Student: Which surface does the binder cover? The target is the bacterial small ribosomal subunit protein bS20: MPLLKSAKKALRQSVRRRTRNLTRKKAVRDVRIEIRKLVSQGKKKEAEALLPKAYKAFDKAAKRGVIKQNTAARLKSRLTKSLRTTK
The starting design is a 90-residue minibinder: SKEELEEIAEEVKKIYRKVKRIARKIFRKIMKKVRPLIFYAGEIEGLSEEEALEDYEDVYSIGESALDLALLKIYLAILEAIEEAKEALQ

The two are predicted to dock like this:
């Protein structure tokens, strides 16, 4: 009984945390990949249009603790620099 | 008896903890072999070494949590079976 109740609670908490964290990580990775693809295709203006979406994904991940705050700041900076130096 | 089933449940908890520790060790060995593949994929996409390392850490984190969750589900299923057996003794 105590073991079963504790294990059920742990499962519910683990499933919810994992689902939320996976969603945040996927959003960060997907938008980074999409911007890189657009840049490699010479579609810089379309890549720049996605910057607000990318910043939002990085900030949400940092707010939830999925990535650290300084990691989010570094990702934003590197992404912006990548667009300025790409022709 | 109910007491014997409760002792079995405690033994299952001990085994679950041991299995989880061993499974994590095996997972780490597998991920060492996966690491160069992730770095190669990053090289193709033009990632720096730091960016590729972050991708590897993400894959590692995702896989490890999947492993932990799978083992927890198995543990819960065994505890549920023990509880059903205890209820049948009433």
């Amino acid at each position: 009984m105590p073991l079963l109740k504790s294990a059920k609670k742990a499962l519910r908490q683990s499933v919810r945390r994992r689902t939320r964290n996976l969603t945040r990580k996927k959003a960060v990775r997907d938008v980074r990949i999409e911007i890189r693809k657009l840049v490699s295709q010479g579609k810089k203006k379309e890549a720049e249009a996605l910057l607000p979406k990318a910043y939002k994904a990085f900030d949400k991940a940092a707010k939830r603790g999925v990535i650290k705050q300084n990691t989010a700041a570094r990702l934003k900076s590197r992404l912006t620099k990548s667009l300025r130096t790409t022709k | 008896s109910k007491e014997e089933l409760e002792e079995i449940a405690e033994e299952v908890k001990k085994i679950y903890r041991k299995v989880k520790r061993i499974a994590r060790k095996i997972f780490r060995k597998i991920m060492k072999k996966v690491r160069p593949l992730i770095f190669y994929a990053g090289e193709i996409e033009g990632l720096s070494e730091e960016e590729a390392l972050e991708d590897y850490e993400d894959v590692y984190s995702i896989g490890e949590s999947a492993l932990d969750l799978a083992l927890l589900k198995i543990y819960l299923a065994i505890l549920e079976a023990i509880e059903e057996a205890k209820e049948a003794l009433q």

Tutor: It covers a long helical face, running from hydrophobic target residues Leu3, Leu4, Leu11 and Val15 to basic Lys25, Arg29, Arg32, Arg36, Arg74 and Arg78. All structures and binding outcomes here come from computation, not experiment.

Student: The first trial changes binder Ala66 to Gln and Leu79 to Ile. Ala66 grazes target Arg18, and Leu79 rests on target Leu3 and Leu4. What happens?

Tutor: Predicted affinity decreases, and the variant has no reliable pose. Isoleucine branches near the backbone and may fit less well, but Gln66 could equally be responsible.

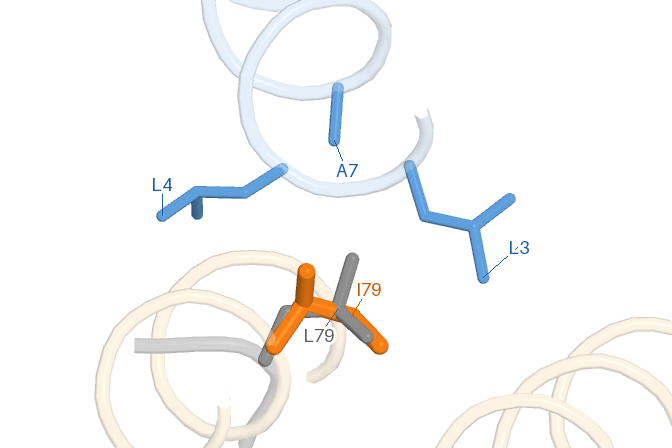
Leu79 to Ile, overlaid near target Leu3, Leu4 and Ala7, with old side chains gray, new ones orange and target residues blue. The close-ups each come from a single predicted structure, whose polar contacts are dashed; the description keeps to bonds found in a majority of the models.

Student: Back on the starting design, what about Leu69 to Tyr and Glu83 to Met? The originals contact target Val15 and Leu4, respectively.

Tutor: The modelled interface deteriorates, with the binder's placement uncertain. Tyrosine may be too bulky beside Val15.

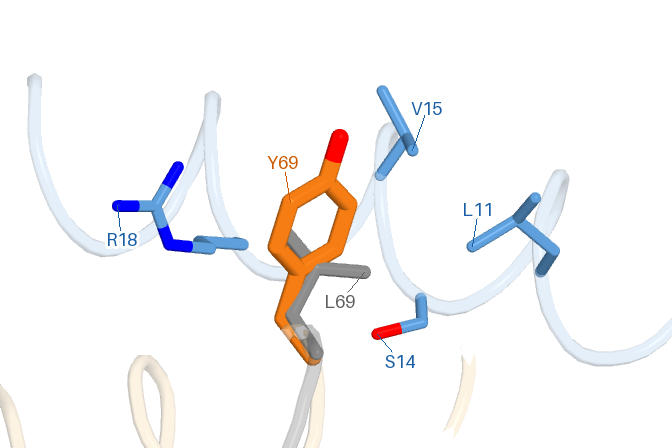
Leu69 to Tyr, with target Leu11, Val15 and Arg18.

Student: And Leu69 to Phe with Leu72 to Tyr? Leu69 touches target Val15, while Leu72 covers target Ala10 and Leu11.

Tutor: That pair is computed to be unfavorable, again without a dependable pose. Two rings might crowd a patch that accommodates leucines.

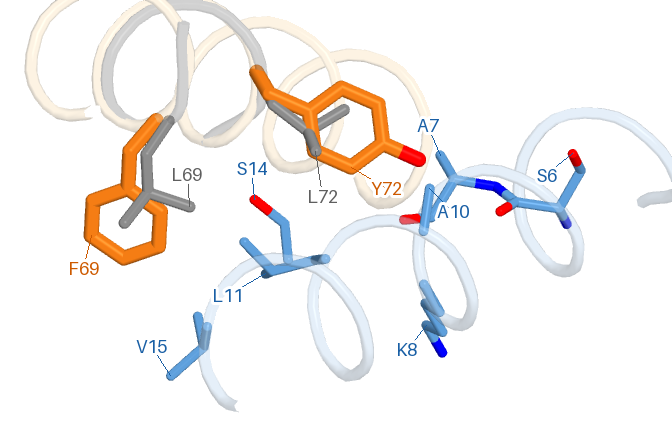
Leu69 to Phe and Leu72 to Tyr, overlaid near target Ala10, Leu11 and Val15.

Student: Next come Ala9 to Met and Glu54 to Arg. Ala9 brushes target Leu3, and Glu54 forms a salt bridge with target Arg78.

Tutor: Predicted affinity decreases, and the docking is unclear. Reversing the charge probably turns attraction to Arg78 into repulsion.

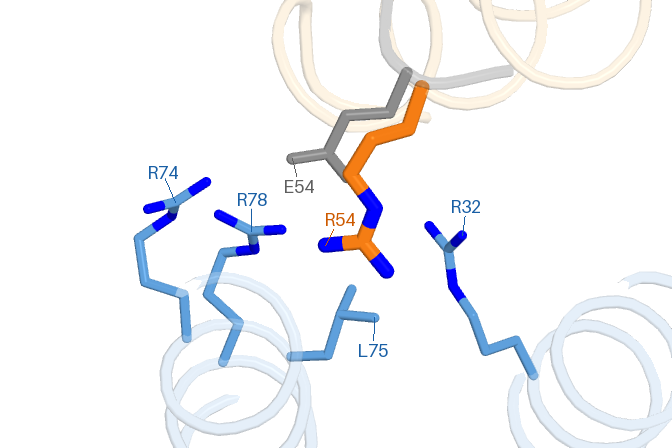
Glu54 to Arg, overlaid near target Arg32, Arg74 and Arg78.

Student: How do Glu50 to Asp and Leu72 to Arg fare? Glu50 pairs with target Arg74 and Arg78, and Leu72 lies against target Ala10 and Leu11.

Tutor: The modelled interface deteriorates, and no clear arrangement emerges. Aspartate has less reach, and arginine adds positive charge facing a basic target; either could matter.

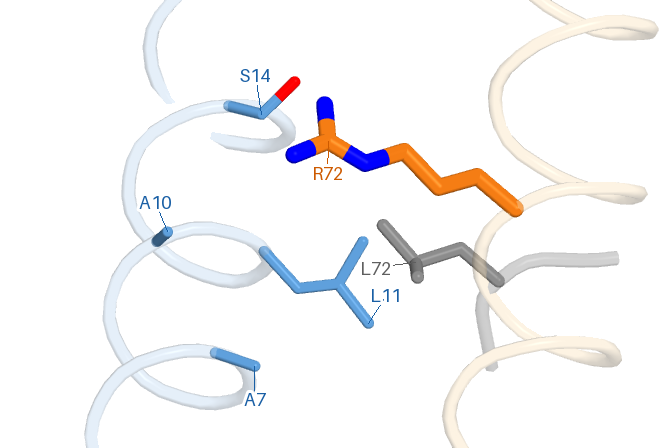
Leu72 to Arg, with target Ala10, Leu11 and Ser14.

Student: What of Lys73 to Asn and Glu80 to Met? Lys73 leans on target Leu11, and Glu80 skims target Leu4 and Lys8.

Tutor: These substitutions are computed to be unfavorable, with an uncertain pose. Losing lysine's long carbon chain, or an acid near Lys8, might be the cost.

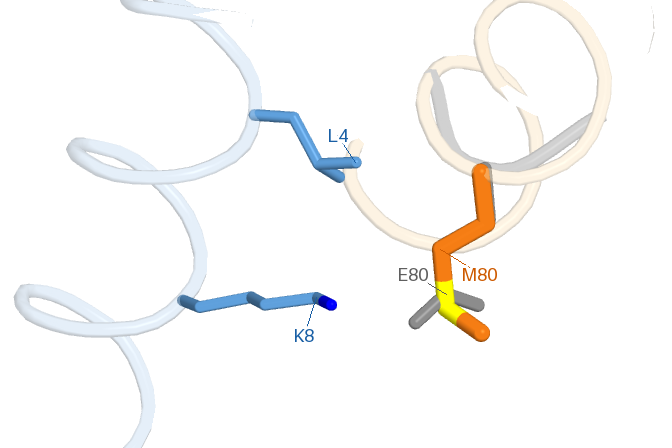
Glu80 to Met, overlaid near target Leu4 and Lys8.

Student: Now take Lys13 to Met and Phe39 to Met. Lys13 touches target Leu3, while Phe39 has no consistent target contact.

Tutor: Predicted affinity increases greatly, making this the running best. Neither methionine steadily touches the target, so their contacts don't explain it. The binder shifts: its Glu45 and Asp58 gain salt bridges to target Arg36 and Arg32, while its Ser65 loses a hydrogen bond to target Arg18. Removing a positive charge may help, but neither substitution is tested alone.

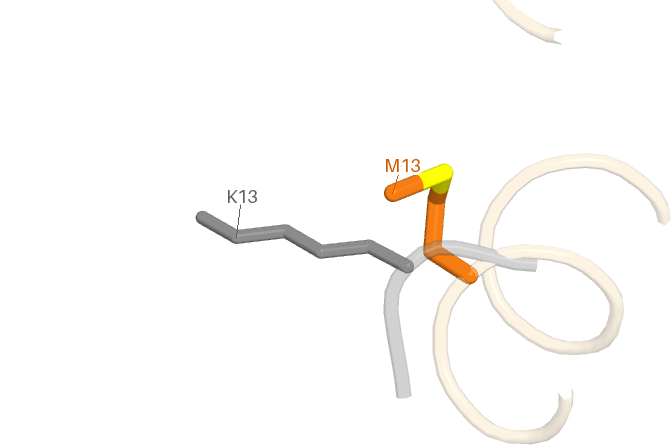
Lys13 to Met, with the old binder overlaid on the new pose and no target residue close enough to draw.

Student: Keeping both methionines, what about Glu6 to Thr and Glu45 to Ala? Glu6 hydrogen-bonds to the backbone of target Met1, and Glu45 pairs with target Arg36.

Tutor: The modelled interface deteriorates sharply, leaving no trustworthy pose. Removing two acids may loosen both ends of the interface.

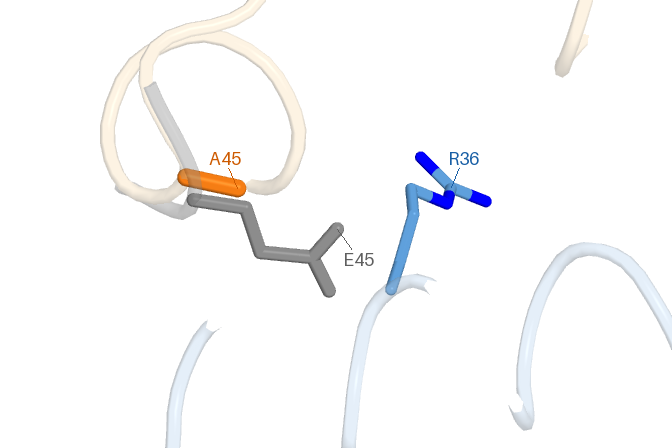
Glu45 to Ala, overlaid near target Arg36.

Student: And Glu6 to Leu with Leu69 to Gln? Besides Glu6's bond to target Met1, this involves Leu69's packing against target Val15, Arg18 and Thr19.

Tutor: Predicted affinity decreases steeply, and placement is doubtful. Leucine's side chain cannot hydrogen-bond, and polar glutamine may cover Val15 poorly.

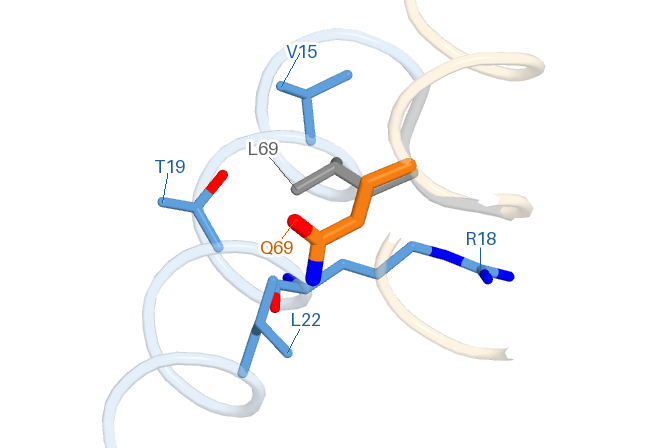
Leu69 to Gln, overlaid near target Val15, Arg18 and Thr19.

Student: Consider Ile62 to Glu and Glu83 to Tyr. Ile62 nestles against target Lys25, Lys26 and Arg29, and Glu83 just reaches target Lys8.

Tutor: They are computed to be strongly unfavorable. The binder moves, placing Glu62 on target Leu22 and Tyr83 on target Met1 and Leu4. Binder Asp55 and Asp58 lose salt bridges to target Arg29, Arg36 and Arg32, which probably outweighs the new packing.

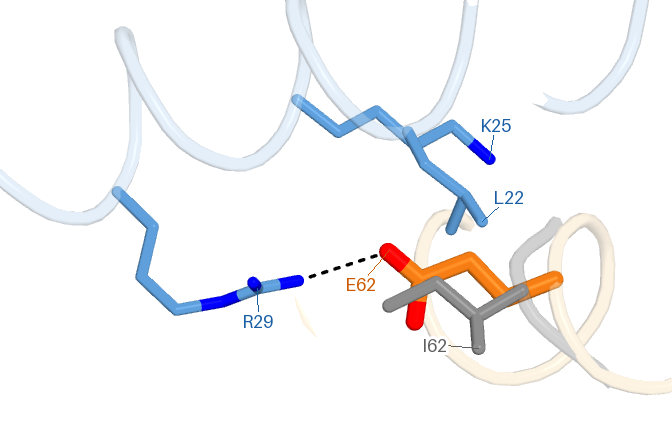
Ile62 to Glu, overlaid near target Leu22, Lys25 and Arg29.

Student: What about Glu51 to Ile and Asp68 to Glu? Glu51 lies along target Arg78, and Asp68 grazes target Arg18.

Tutor: The modelled interface deteriorates badly, with no settled pose. Losing an acid beside the arginine cluster is one plausible cause.

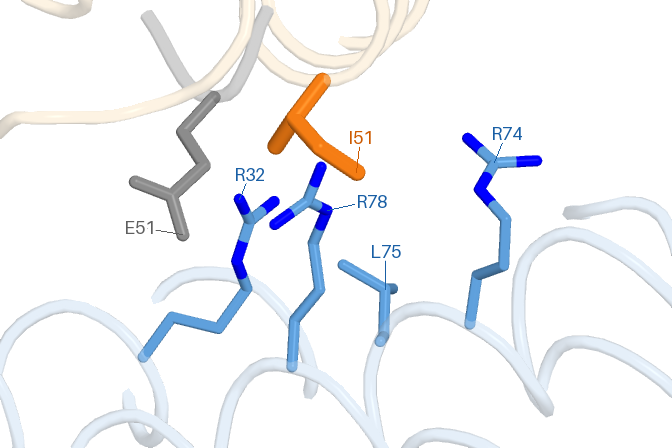
Glu51 to Ile, with target Arg32, Arg74 and Arg78.

Student: Then Asp55 to Phe and Glu80 to Ala? Asp55 bridges target Arg29, Arg32 and Arg36, and Glu80 pairs with target Arg12.

Tutor: Predicted affinity decreases substantially, and the pose is unreliable. Neither replacement can form salt bridges, a likely explanation.

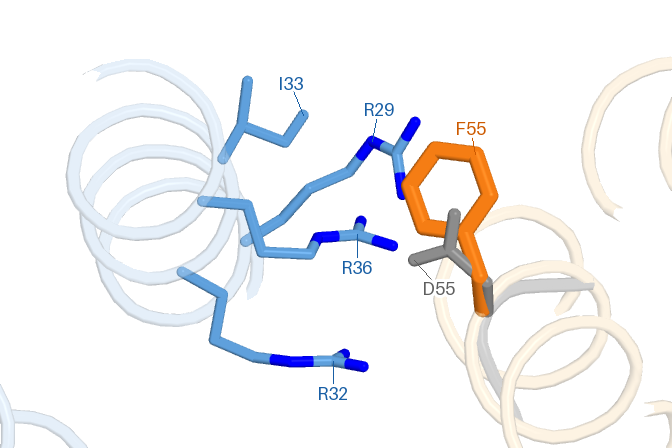
Asp55 to Phe, overlaid near target Arg29, Arg32 and Arg36.

Student: How about Leu47 to Lys and Lys73 to Ile? Leu47, in the binder's loop, touches target Arg36, and Lys73 touches target Val15.

Tutor: The pair is computed to be highly unfavorable, with the docking unresolved. Lys47 might repel Arg36, though Ile73 may contribute.

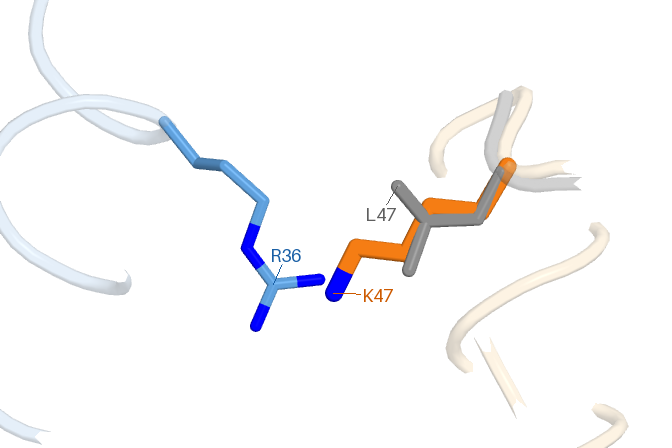
Leu47 to Lys, overlaid near target Arg36.

Student: What follows from Asp58 to Ser and Ser65 to Asp? Asp58 pairs with target Arg32, and Ser65 hydrogen-bonds to target Lys25.

Tutor: The modelled interface improves, and both enter the running best. Asp65 forms a salt bridge with Lys25, while Ser58 only brushes target Arg29 and Arg32. The acid may be more useful at 65, since binder Glu54 and Asp55 already engage Arg32.

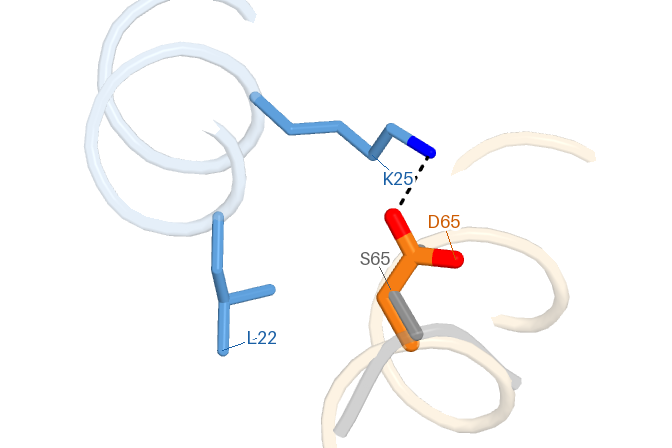
Ser65 to Asp, with target Leu22 and Lys25.

Student: From there, what about Glu54 to Asp and Glu83 to Tyr? Glu54 bridges target Arg32 and Arg78, and Glu83 now pairs with target Lys8.

Tutor: Predicted affinity decreases. Asp54 contacts target Thr71 and pairs with Arg74 instead, while Tyr83 rests on target Met1. These contacts seem poor compensation for the lost salt bridges.

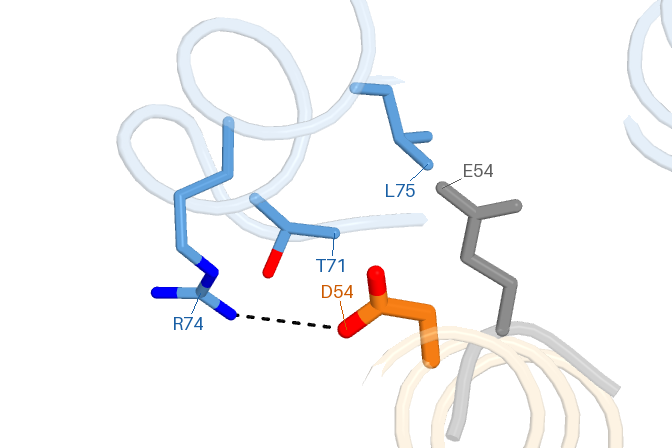
Glu54 to Asp, overlaid near target Thr71, Arg74 and Leu75.

Student: Suppose Glu54 to Asp comes with Ile62 to Asp, altering that same bridging glutamate and the isoleucine against target Lys25, Lys26 and Arg29.

Tutor: The modelled interface deteriorates markedly. Asp54 again pairs with target Arg74, and Asp62 pairs with Arg29, which binder Asp55 releases. Both trials with an acid at 62 fare poorly, suggesting this position suits packing against the carbon chains of basic residues, though neither isolates it.

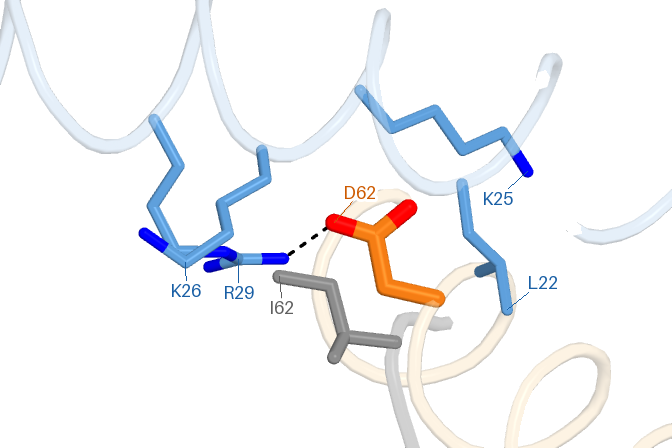
Ile62 to Asp, with target Lys25, Lys26 and Arg29.

Student: And Leu72 to Lys with Lys73 to Glu? Both originals touch target Val15, and Leu72 also meets target Ser14.

Tutor: Predicted affinity is essentially unchanged, so the running best stays. Lys72 keeps that packing, adds target Leu11 and hydrogen-bonds to Ser14, but sits near positively charged target Arg18. Glu73 hardly reaches Val15. Gains and losses may cancel.

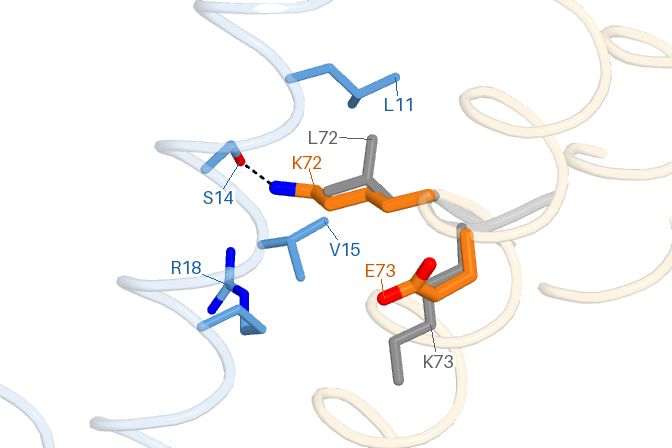
Leu72 to Lys and Lys73 to Glu, with target Leu11, Ser14, Val15 and Arg18.

Student: What about Ser58 to Gln and Tyr75 to Phe? Ser58 skims target Arg29 and Arg32, and Tyr75 rests on target Leu11.

Tutor: This pair is computed to be favorable and joins the running best. Gln58 hydrogen-bonds to both arginines and packs along Arg29, while Phe75 only grazes Leu11. Binder Glu6 also gains hydrogen bonds to the backbone of target Leu3 and Leu4. Glutamine's reach plausibly helps, though the credit cannot be separated.

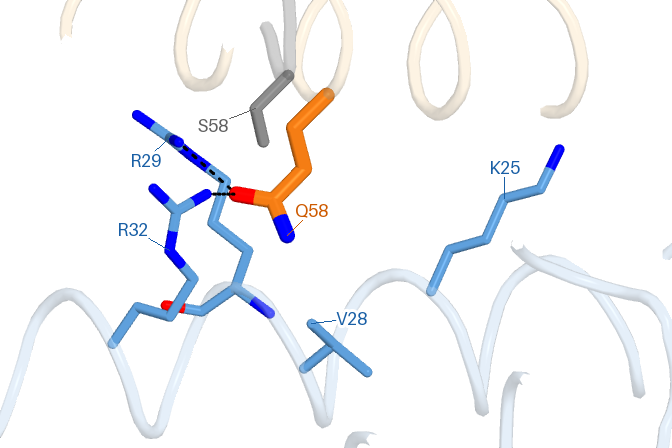
Ser58 to Gln, with target Lys25, Arg29 and Arg32.

Student: Which design is best overall?

Tutor: That one, carrying Met13, Met39, Gln58, Asp65 and Phe75. Its interface is confidently modelled, and its predicted affinity is far above the starting design's: SKEELEEIAEEVMKIYRKVKRIARKIFRKIMKKVRPLIMYAGEIEGLSEEEALEDYEQVYSIGEDALDLALLKIFLAILEAIEEAKEALQ

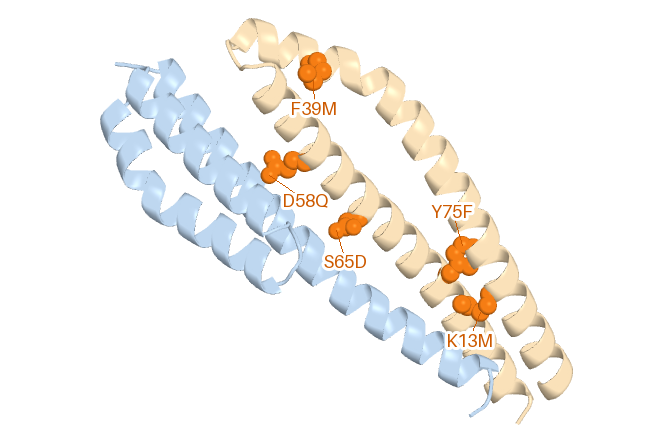
The final complex, with target pale blue, binder pale orange and substituted side chains as orange spheres.

Student: So what does this target want from a binder?

Tutor: The predictions favor acids facing the target's basic residues: binder Glu50, Glu54 and Asp55 at the arginine cluster, Asp65 and Asp68 near target Arg18, with Asp65 also reaching Lys25, and Glu80 and Glu83 at target Arg12 and Lys8. They favor a long hydrogen-bonding side chain at binder position 58 and Glu6 by the target's N-terminal backbone. Binder Leu47, Ile62, Leu69, Leu76 and Leu79 supply aliphatic packing, while 72 tolerates lysine alongside Glu73.

Since substitutions come in pairs, the cautions are tentative. The predictions disfavor removing bridging acids, shortening Glu54, making 47 or 54 positive, placing an acid at 62, and putting rings or glutamine at 69.